Researcher: The target is protein G10 from Solanoideae: MPKVKTNRVKYPEGWELIEPTLSELQAKMREAENDPHDGKRKCEALWPIFKIAHQKSRYIFDLFHRRKEISKELYEFCMDQGYADRNLIAKWKKPGYERLCCLRCMQPRDHNFQTTCVCRVPQHLREEKVIECVHCGCKGCASGD

The starting minibinder is: PSFNAMELVKKVFRIFRNGLSDDELRDAFYSLVQFLGEDYSDEEFDEEFEEFKEEYKEWLRNQ

Predicted complex (target, then binder):
């Protein structure tokens, strides 16, 4: 099945410097979506896609906010075009959420009474020493992990 | 839906290309919606899921 494509997008200066990494991550995502999932829980089948989507957002976030290697124009372009998740990046700027794995794991609606996902509990405060979040496979994303 | 959401929808289809029951598909869609942080009411979720399911079944027929 051919992919839907549009040519109405004008690429900002600096795109050529980041495009190889974004293309590599997209290739890894394609490999993950083609991998067999026999014998795996259905939730596990989605984890690689979520992980790579997180990696793309993290790459763009680090380039702009930490490394200061791309312009604001290119950064906004990446978020507008869906190469990076604007909502997730906004959470990474908040103390305590610098390593947040996904937006679902900070939401209490899948848990009783305002409890967060176990992956959000710092390792020194949780009873479980080894964890694997069913939502996205995260092994811990709290500050200090 | 955002451009990022549309790309992920197709990848979910690809992952589950061998077919899912309607209940399994609903669980997969819920996981995607939650990962993206979409704030759907129950009614919005049901409407979006019916579109997602129709697209999935059509995609399966054409691969």
């Amino acid at each position: 099945m051919p992919k839907v494509k549009t040519n109405r997008v004008k690429y900002p200066e600096g795109w050529e410097l980041i495009e190889p990494t974004l293309s590599e991550l997209q290739a890894k995502m394609r490999e993950a979506e083609n991998d067999p999932h026999d014998g795996k829980r259905k939730c596990e089948a989605l984890w690689p896609i979520f992980k790579i989507a997180h990696q793309k957002s993290r790459y763009i976030f680090d380039l702009f906010h930490r490394r200061k290697e791309i312009s604001k124009e290119l950064y906004e372009f990446c978020m507008d075009q869906g190469y990076a998740d604007r909502n997730l990046i906004a959470k990474w700027k908040k103390p305590g959420y610098e390593r947040l794995c996904c937006l679902r794991c900070m939401q209490p609606r899948d848990h009783n009474f305002q409890t967060t996902c176990v992956c959000r509990v710092p390792q020194h405060l949780r009873e479980e020493k080894v964890i694997e979040c069913v939502h996205c496979g995260c092994k811990g994303c709290a500050s200090g992990d | 839906p955002s451009f990022n959401a549309m790309e992920l929808v197709k990848k979910v289809f690809r992952i589950f290309r061998n077919g899912l029951s309607d209940d399994e598909l609903r669980d997969a869609f819920y996981s995607l919606v939650q990962f993206l942080g979409e704030d759907y009411s129950d009614e919005e979720f049901d409407e979006e899921f019916e579109e997602f399911k129709e697209e999935y079944k059509e995609w399966l027929r054409n691969q």

Modeller: All structures and binding effects here come from computation, not measurement.

Researcher: Sort R17N+L20R+Q34I into one of three bins: stronger binder, weaker binder, or no change.

Modeller: A much weaker binder, by prediction. Originally, the binder's loop residue Arg17 hydrogen-bonds to the backbone of target Glu33 and Asn34, while its Leu20 and Gln34 rest against target Lys42 and Arg104, respectively. The mutant cannot be placed reliably, though an arginine beside Lys42 might be repelled. The starting sequence remains the working design.

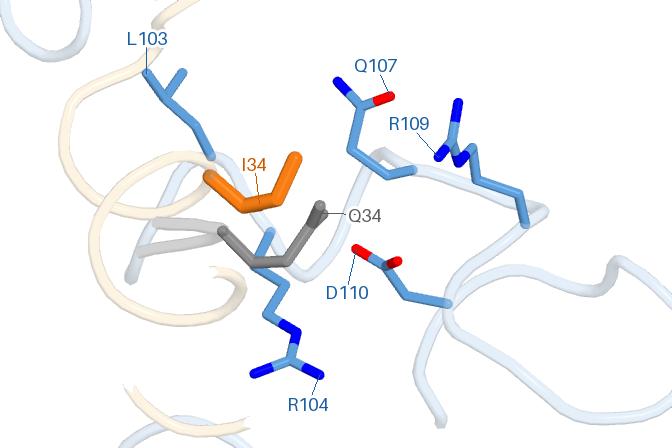
Q34I is shown with the old side chain gray, the new one orange, and target residues including Arg104 and Asp110 blue. Here and below, any dashes link polar atoms that lie close in one sampled model; the discussion ignores those that don't recur across predictions.

Researcher: What is the net effect on binding of F16W+Q34M?

Modeller: A large predicted loss. Binder Phe16, in helix 1, sits against target Lys42, Ala45 and Leu46, where tryptophan may be too bulky. In helix 2, methionine removes a polar amide beside target Arg104. No dependable pose emerges, and either swap could be responsible.

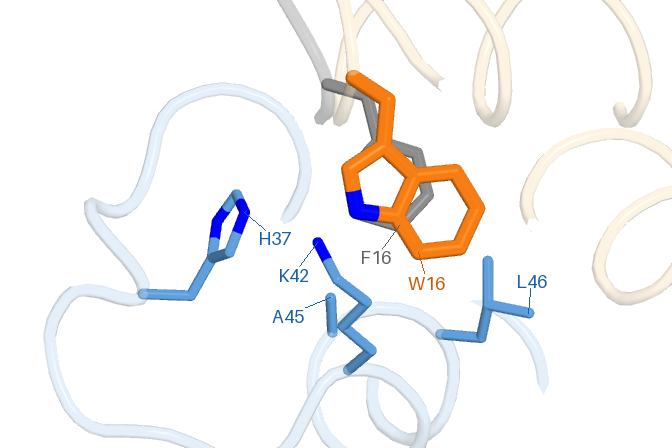
F16W is shown with target His37, Lys42, Ala45 and Leu46.

Researcher: Suppose N4D+K11L+Q34E is introduced. What happens to binding?

Modeller: It is expected to weaken. Binder Lys11, in helix 1, forms a salt bridge with target Glu33 that leucine cannot make. The other swaps put acids where the binder meets target Gly82 and Arg104. The new contacts are uncertain, but any attraction to Arg104 seems insufficient to compensate.

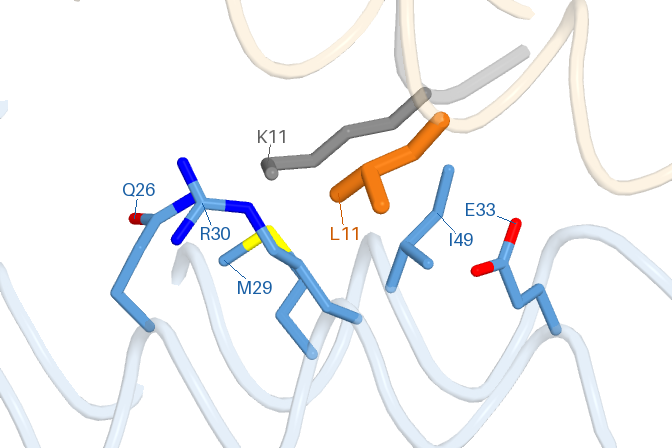
K11L is shown near target Met29, Glu33 and Ile49.

Researcher: Is S31W+Q34D better, worse, or the same as the working design?

Modeller: Far worse in the prediction, with no trustworthy placement. The binder's small Ser31, in helix 2, lies against target Phe50, so tryptophan may not fit. Aspartate also shortens the side chain facing target Arg104.

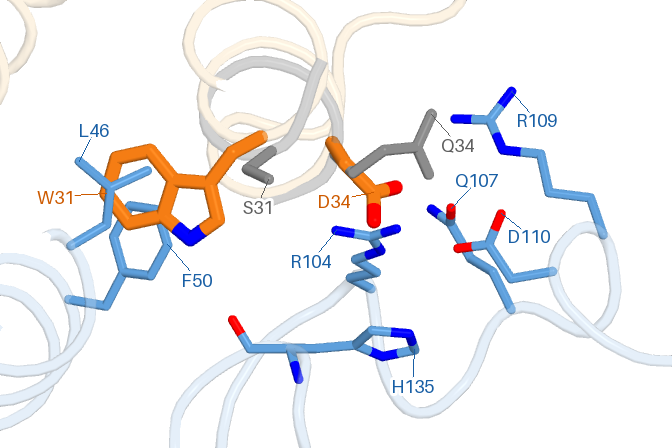
S31W+Q34D is laid onto the earlier design's pose, near target Phe50 and Arg104.

Researcher: Will R14D+W59M let the binder engage the target more strongly?

Modeller: No, much less strongly, as modelled. Binder Arg14, in helix 1, touches target Glu33 and hydrogen-bonds to Asn34, while binder Trp59, in helix 3, has no lasting target contact. The mutant's pose is unresolved, but aspartate could repel Glu33, and methionine could disturb the binder's own packing.

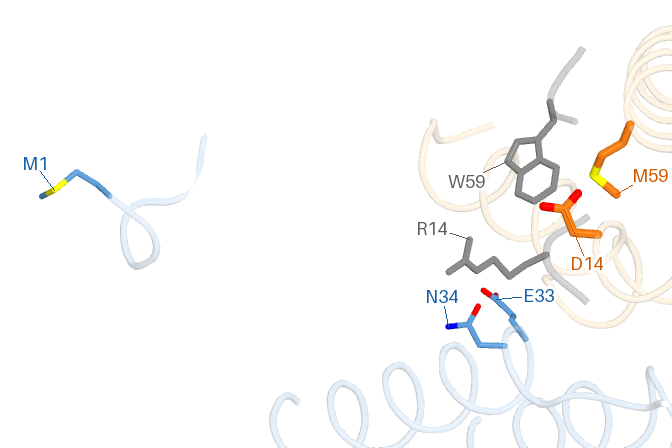
R14D+W59M is shown with target Met1, Glu33 and Asn34.

Researcher: Which bin takes F16M+Q34E: stronger, weaker, or unchanged?

Modeller: Predicted weaker, by a wide margin. The binder gives up its aromatic ring against target Lys42, Ala45 and Leu46, and again its amide beside Arg104. Flexible methionine may fill that patch less well, though there is no reliable pose to confirm it.

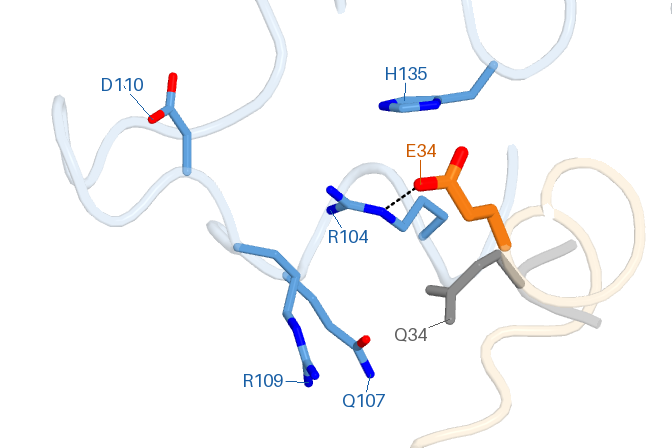
Q34E is shown near target Arg104, Gln107 and Asp110.

Researcher: What is the net effect of R14L+E38I?

Modeller: A net loss in computed binding. Binder Leu14 still touches target Glu33 but lacks arginine's hydrogen bond to Asn34, and binder Arg17 loses its bond to the Glu33 backbone. The binder's loop residue Glu38 only grazes target Arg109, and isoleucine there finds no regular partner. The missing hydrogen bonds seem the likelier cause.

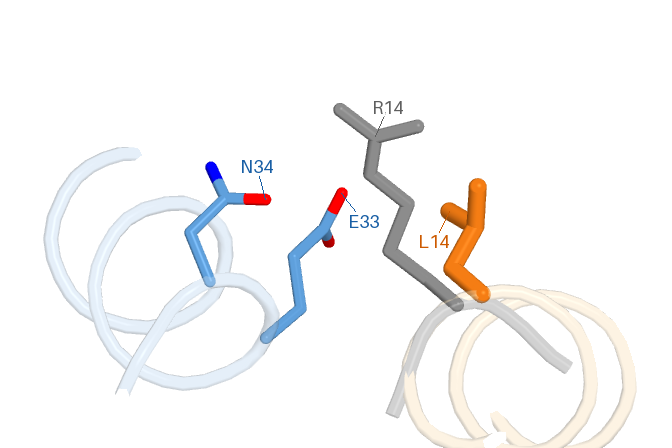
R14L is shown with target Glu33 and Asn34.

Researcher: Suppose the binder takes A5N+I15K. What happens?

Modeller: Binding is predicted to improve. In helix 1, binder Lys15 keeps isoleucine's contacts with target Glu33, Ala45 and Ile49, adds His37, and hydrogen-bonds to the backbone of Ala32 and Asp35. Lysine plausibly suits this site because its hydrocarbon stem packs while its amine reaches carbonyls. Binder loop position 5 stays off the interface, though its swap is not tested separately. The pose shifts, bringing binder Leu8 onto target Phe50 and breaking binder Lys11's salt bridge. This becomes the working design.

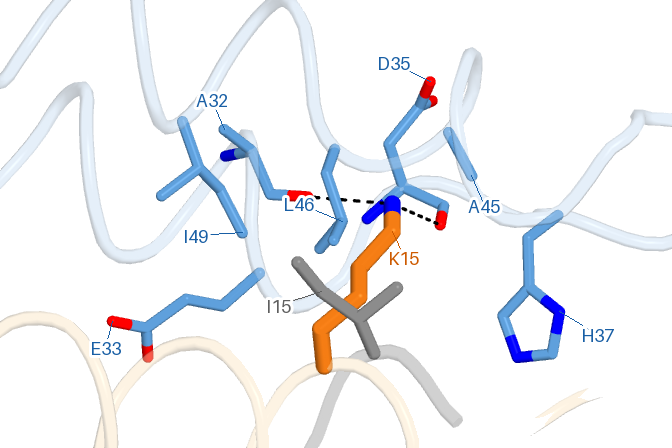
I15K is shown among target Ala32, Glu33, Asp35, His37 and Ile49.

Researcher: Is D27L+F35L better, worse, or the same?

Modeller: Much worse, by prediction. In binder helix 2, Asp27 hydrogen-bonds to the backbone of target Lys42 and Cys43, and Phe35 nestles against target Phe50 and Cys102. Leucine's side chain cannot make those bonds at 27 and may be the wrong shape at 35, which could explain why no convincing pose appears.

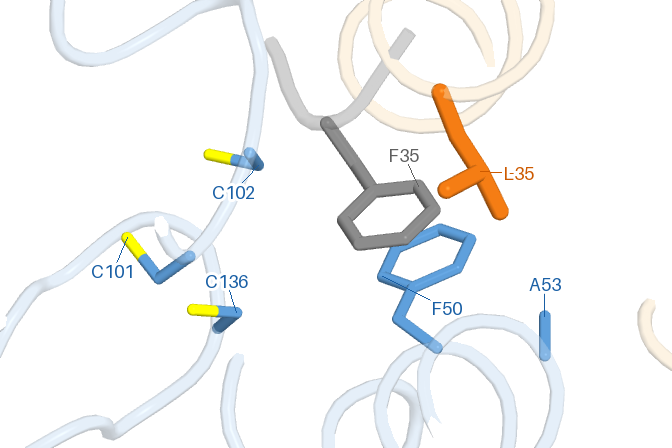
F35L is shown near target Phe50, Ala53 and Cys102.

Researcher: Will K11S+K15I+F16Y make the binder engage more strongly?

Modeller: Yes, more strongly in the model. Binder Ser11 gives up lysine's contact with target Met29 but hydrogen-bonds to Glu33 and touches Ile49. Binder Ile15 loses the backbone bonds while adding target Leu46. Binder Tyr16 leaves target His37, keeps Ala45 and Leu46, and hydrogen-bonds to the Lys42 backbone. The new hydroxyls may help, but the pose also moves, so no single swap earns the credit. All three carry forward.

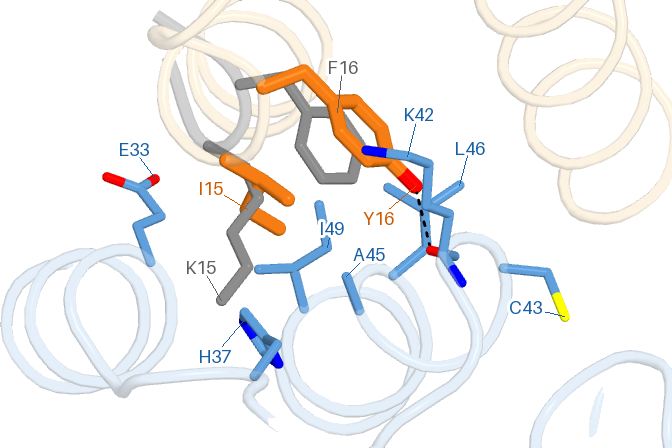
K15I+F16Y is shown with target Glu33, Lys42, Ala45, Leu46 and Ile49.

Researcher: Sort R14F+I15E+F35Y: stronger, weaker, or no change.

Modeller: Far weaker, as computed, with no clear pose. Binder Arg14's salt bridge to target Glu33 becomes impossible, and binder Glu15 puts a negative charge by that same acid and a nonpolar patch. Binder Tyr35 adds a hydroxyl near target Phe50, Ala53 and Cys102, where burying it could be costly.

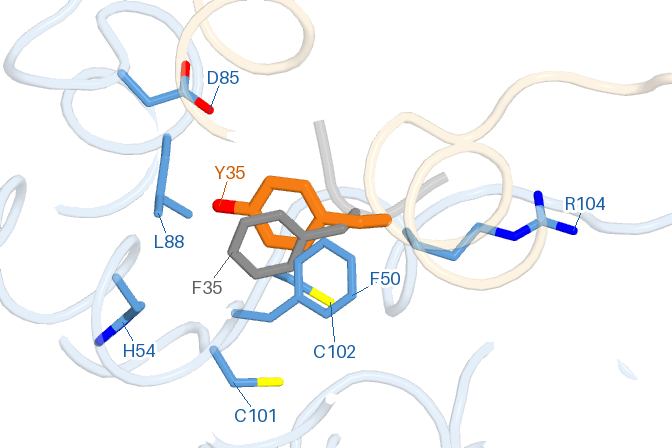
F35Y is shown near target Phe50, His54 and Cys102.

Researcher: What is the net effect of F35V+D39N?

Modeller: Essentially none is predicted. Binder Val35 loses target Ala53 but keeps Phe50 and Cys102, and its backbone hydrogen-bonds to that of Leu103. Binder loop position 39 makes no steady contact either way. A ring at 35 therefore seems dispensable, but the working design stays unchanged.

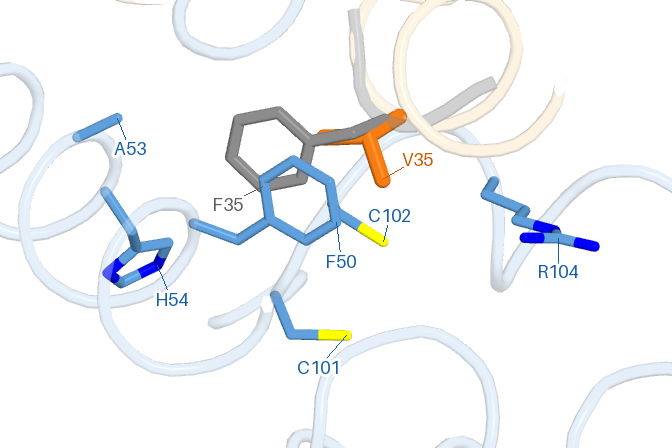
F35V is shown with target Phe50, Ala53 and Cys102.

Researcher: Suppose R17D+L36I goes in. What happens to binding?

Modeller: It is expected to weaken sharply. Binder Arg17 only brushes target Glu33 and Asn34 here, and aspartate loses even that. At the end of helix 2, binder Leu36 skims target Asp85, Asn87 and Leu103, and isoleucine only Leu103. Such faint contacts hardly explain the drop, although repulsion from Glu33 could contribute.

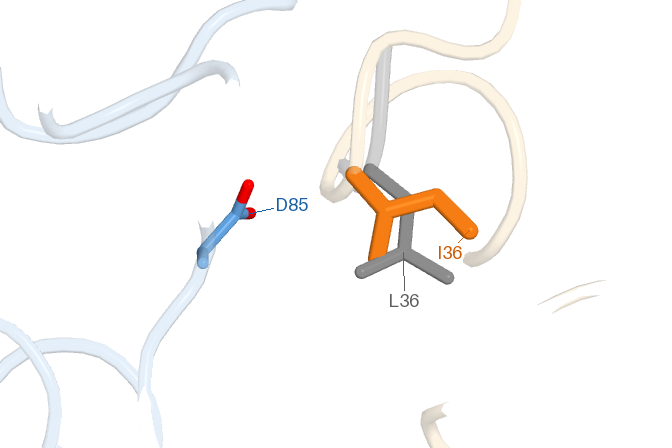
L36I is shown with target Asp85.

Researcher: Is L8D+S11L better, worse, or the same?

Modeller: Predicted to be far worse. In helix 1, binder Leu8 lies against target Met29 and Ile49, probably poor surroundings for a charge. Leucine at 11 also removes the hydroxyl that bonds to target Glu33. Where this mutant would sit is unclear.

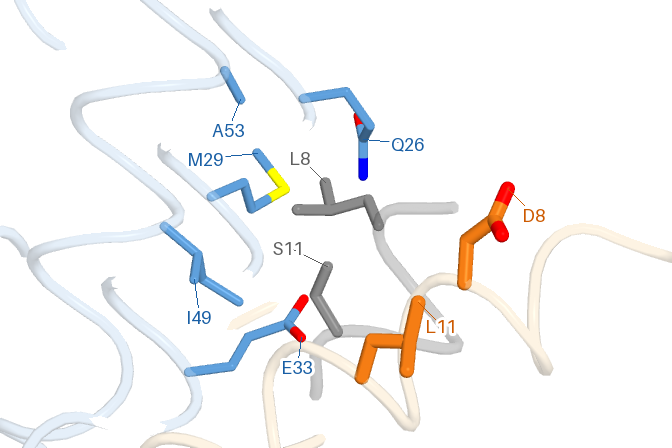
L8D+S11L is laid onto the earlier design's pose, near target Met29, Glu33 and Ile49.

Researcher: Will R17Y+F35H give stronger engagement?

Modeller: No, the modelled binding is much weaker and the pose uncertain. The binder loses a positive charge near target Glu33, and polar histidine may be a poor match for target Phe50, Ala53 and Cys102.

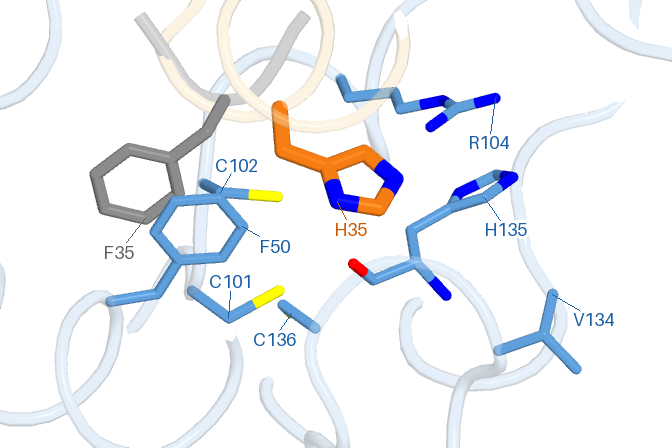
F35H is laid onto the earlier design's pose, beside target Phe50, Cys102 and Cys136.

Researcher: Does I15K+W59F belong under stronger, weaker, or no change?

Modeller: Stronger, by prediction. Binder Lys15 touches target Glu33, Ala45, Leu46 and Ile49, just as isoleucine does, and position 59 stays off the interface, so the swapped residues' contacts do not explain the gain. A shift in pose may: binder Glu7 meets target Gly82, binder Ser31 meets target Phe50, and binder Gln34 hydrogen-bonds to target Arg104, although binder Tyr16 loses its bond to the backbone of target Lys42. Both swaps join the working design.

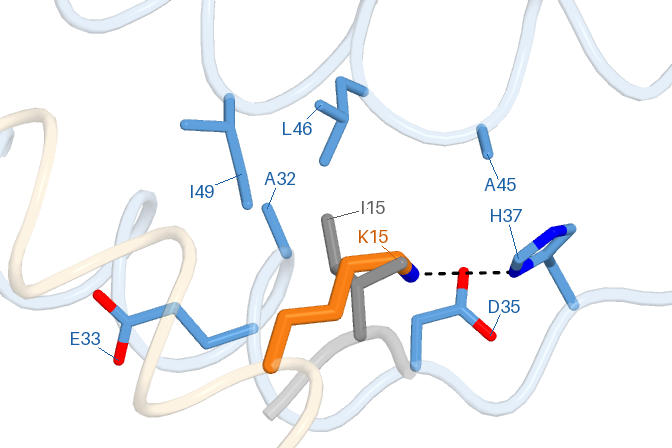
I15K is shown with target Glu33, Ala45, Leu46 and Ile49.

Researcher: What net effect does Y16F+Y40F have?

Modeller: No appreciable effect on computed binding. Binder Tyr16 rests only on target Leu46, whereas phenylalanine also reaches His37, Lys42 and Ala45. Binder loop position 40 has no regular target partner, and binder Glu7 loses target Gly82. Broader contact need not improve a prediction, and neither swap is kept.

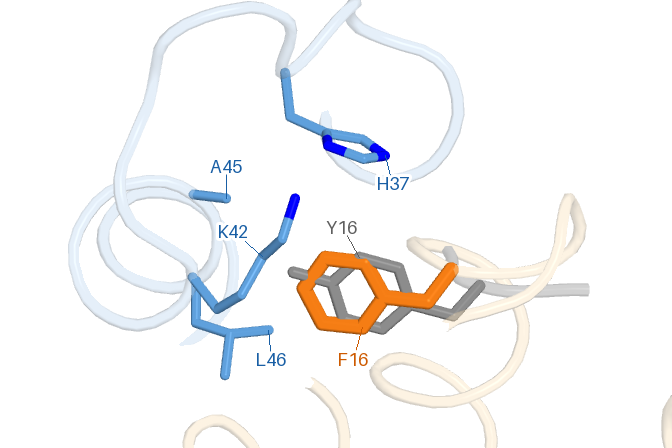
Y16F is shown with target His37, Lys42, Ala45 and Leu46.

Researcher: Suppose R17K+L32R is introduced. What happens?

Modeller: Binding is expected to fall steeply, and no credible pose emerges. Binder Arg17 hydrogen-bonds to target Asn34, and lysine keeps the charge but may lack the reach. Binder Leu32, in helix 2, only grazes target Phe50, yet arginine there could bring a charge against that ring or upset the binder's own packing.

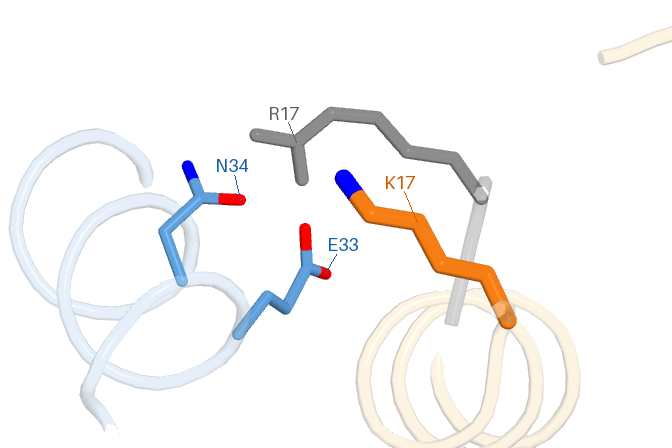
R17K is shown with target Glu33 and Asn34.

Researcher: Is N4S+Y16F+A28V better, worse, or the same?

Modeller: About the same, by prediction. Binder Phe16 again spreads across target His37, Lys42, Ala45 and Leu46, binder Val28 in helix 2 reaches target Lys42, and loop position 4 remains peripheral. Binder Arg17 loses its hydrogen bond to target Asn34, and binder Lys15 trades target Leu46 for Ala32 and His37, so gains and losses may cancel. The working design stands.

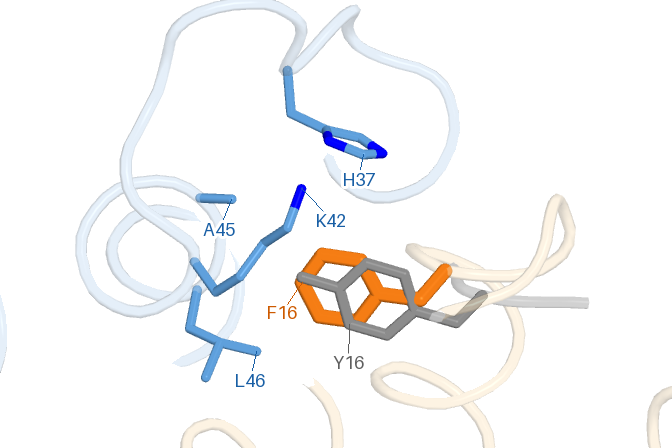
Y16F is shown beside target His37, Lys42, Ala45 and Leu46.

Researcher: Which design comes out best overall?

Modeller: The one carrying A5N+K11S+I15K+F16Y+W59F. It is predicted to bind far better than the starting design, and its interface is modelled with confidence. Its sequence is: PSFNNMELVKSVFRKYRNGLSDDELRDAFYSLVQFLGEDYSDEEFDEEFEEFKEEYKEFLRNQ

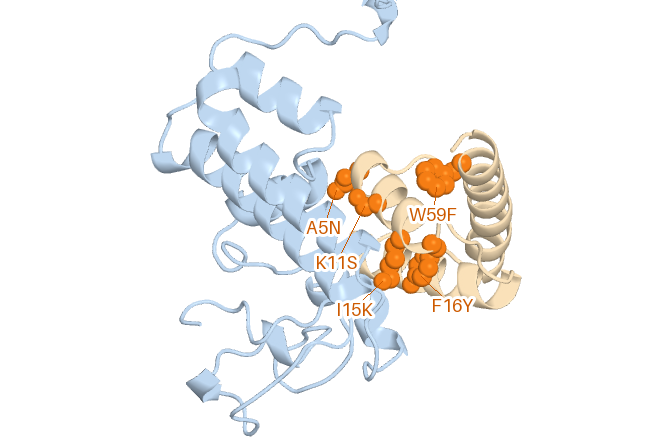
The whole final complex is shown with the target pale blue, the binder pale orange, and side chains that differ from the start as orange spheres.

Researcher: What does this target want from a binder?

Modeller: The predictions favor polar partners for target Glu33 and Asn34: binder Ser11 and Arg14 give Glu33 a hydrogen bond and a salt bridge, and binder Arg17 bonds to Asn34. Beside them, they favor nonpolar packing on target Ala45, Leu46, Ile49 and Phe50, supplied by binder Leu8, Val12, lysine's stem or isoleucine at 15, and tyrosine or phenylalanine at 16. In binder helix 2, they favor small Ser31 against target Phe50, Gln34 against target Arg104, and phenylalanine or valine at 35 against target Phe50 and Cys102.

They disfavor acids at binder positions 8, 14, 15 and 17, leucine at 11, tryptophan at 16 or 31, and leucine, tyrosine or histidine at 35. Every mutant replacing binder Arg14, Arg17 or Gln34 also fares worse. Since each mutant combines swaps, these preferences for individual positions remain inferences.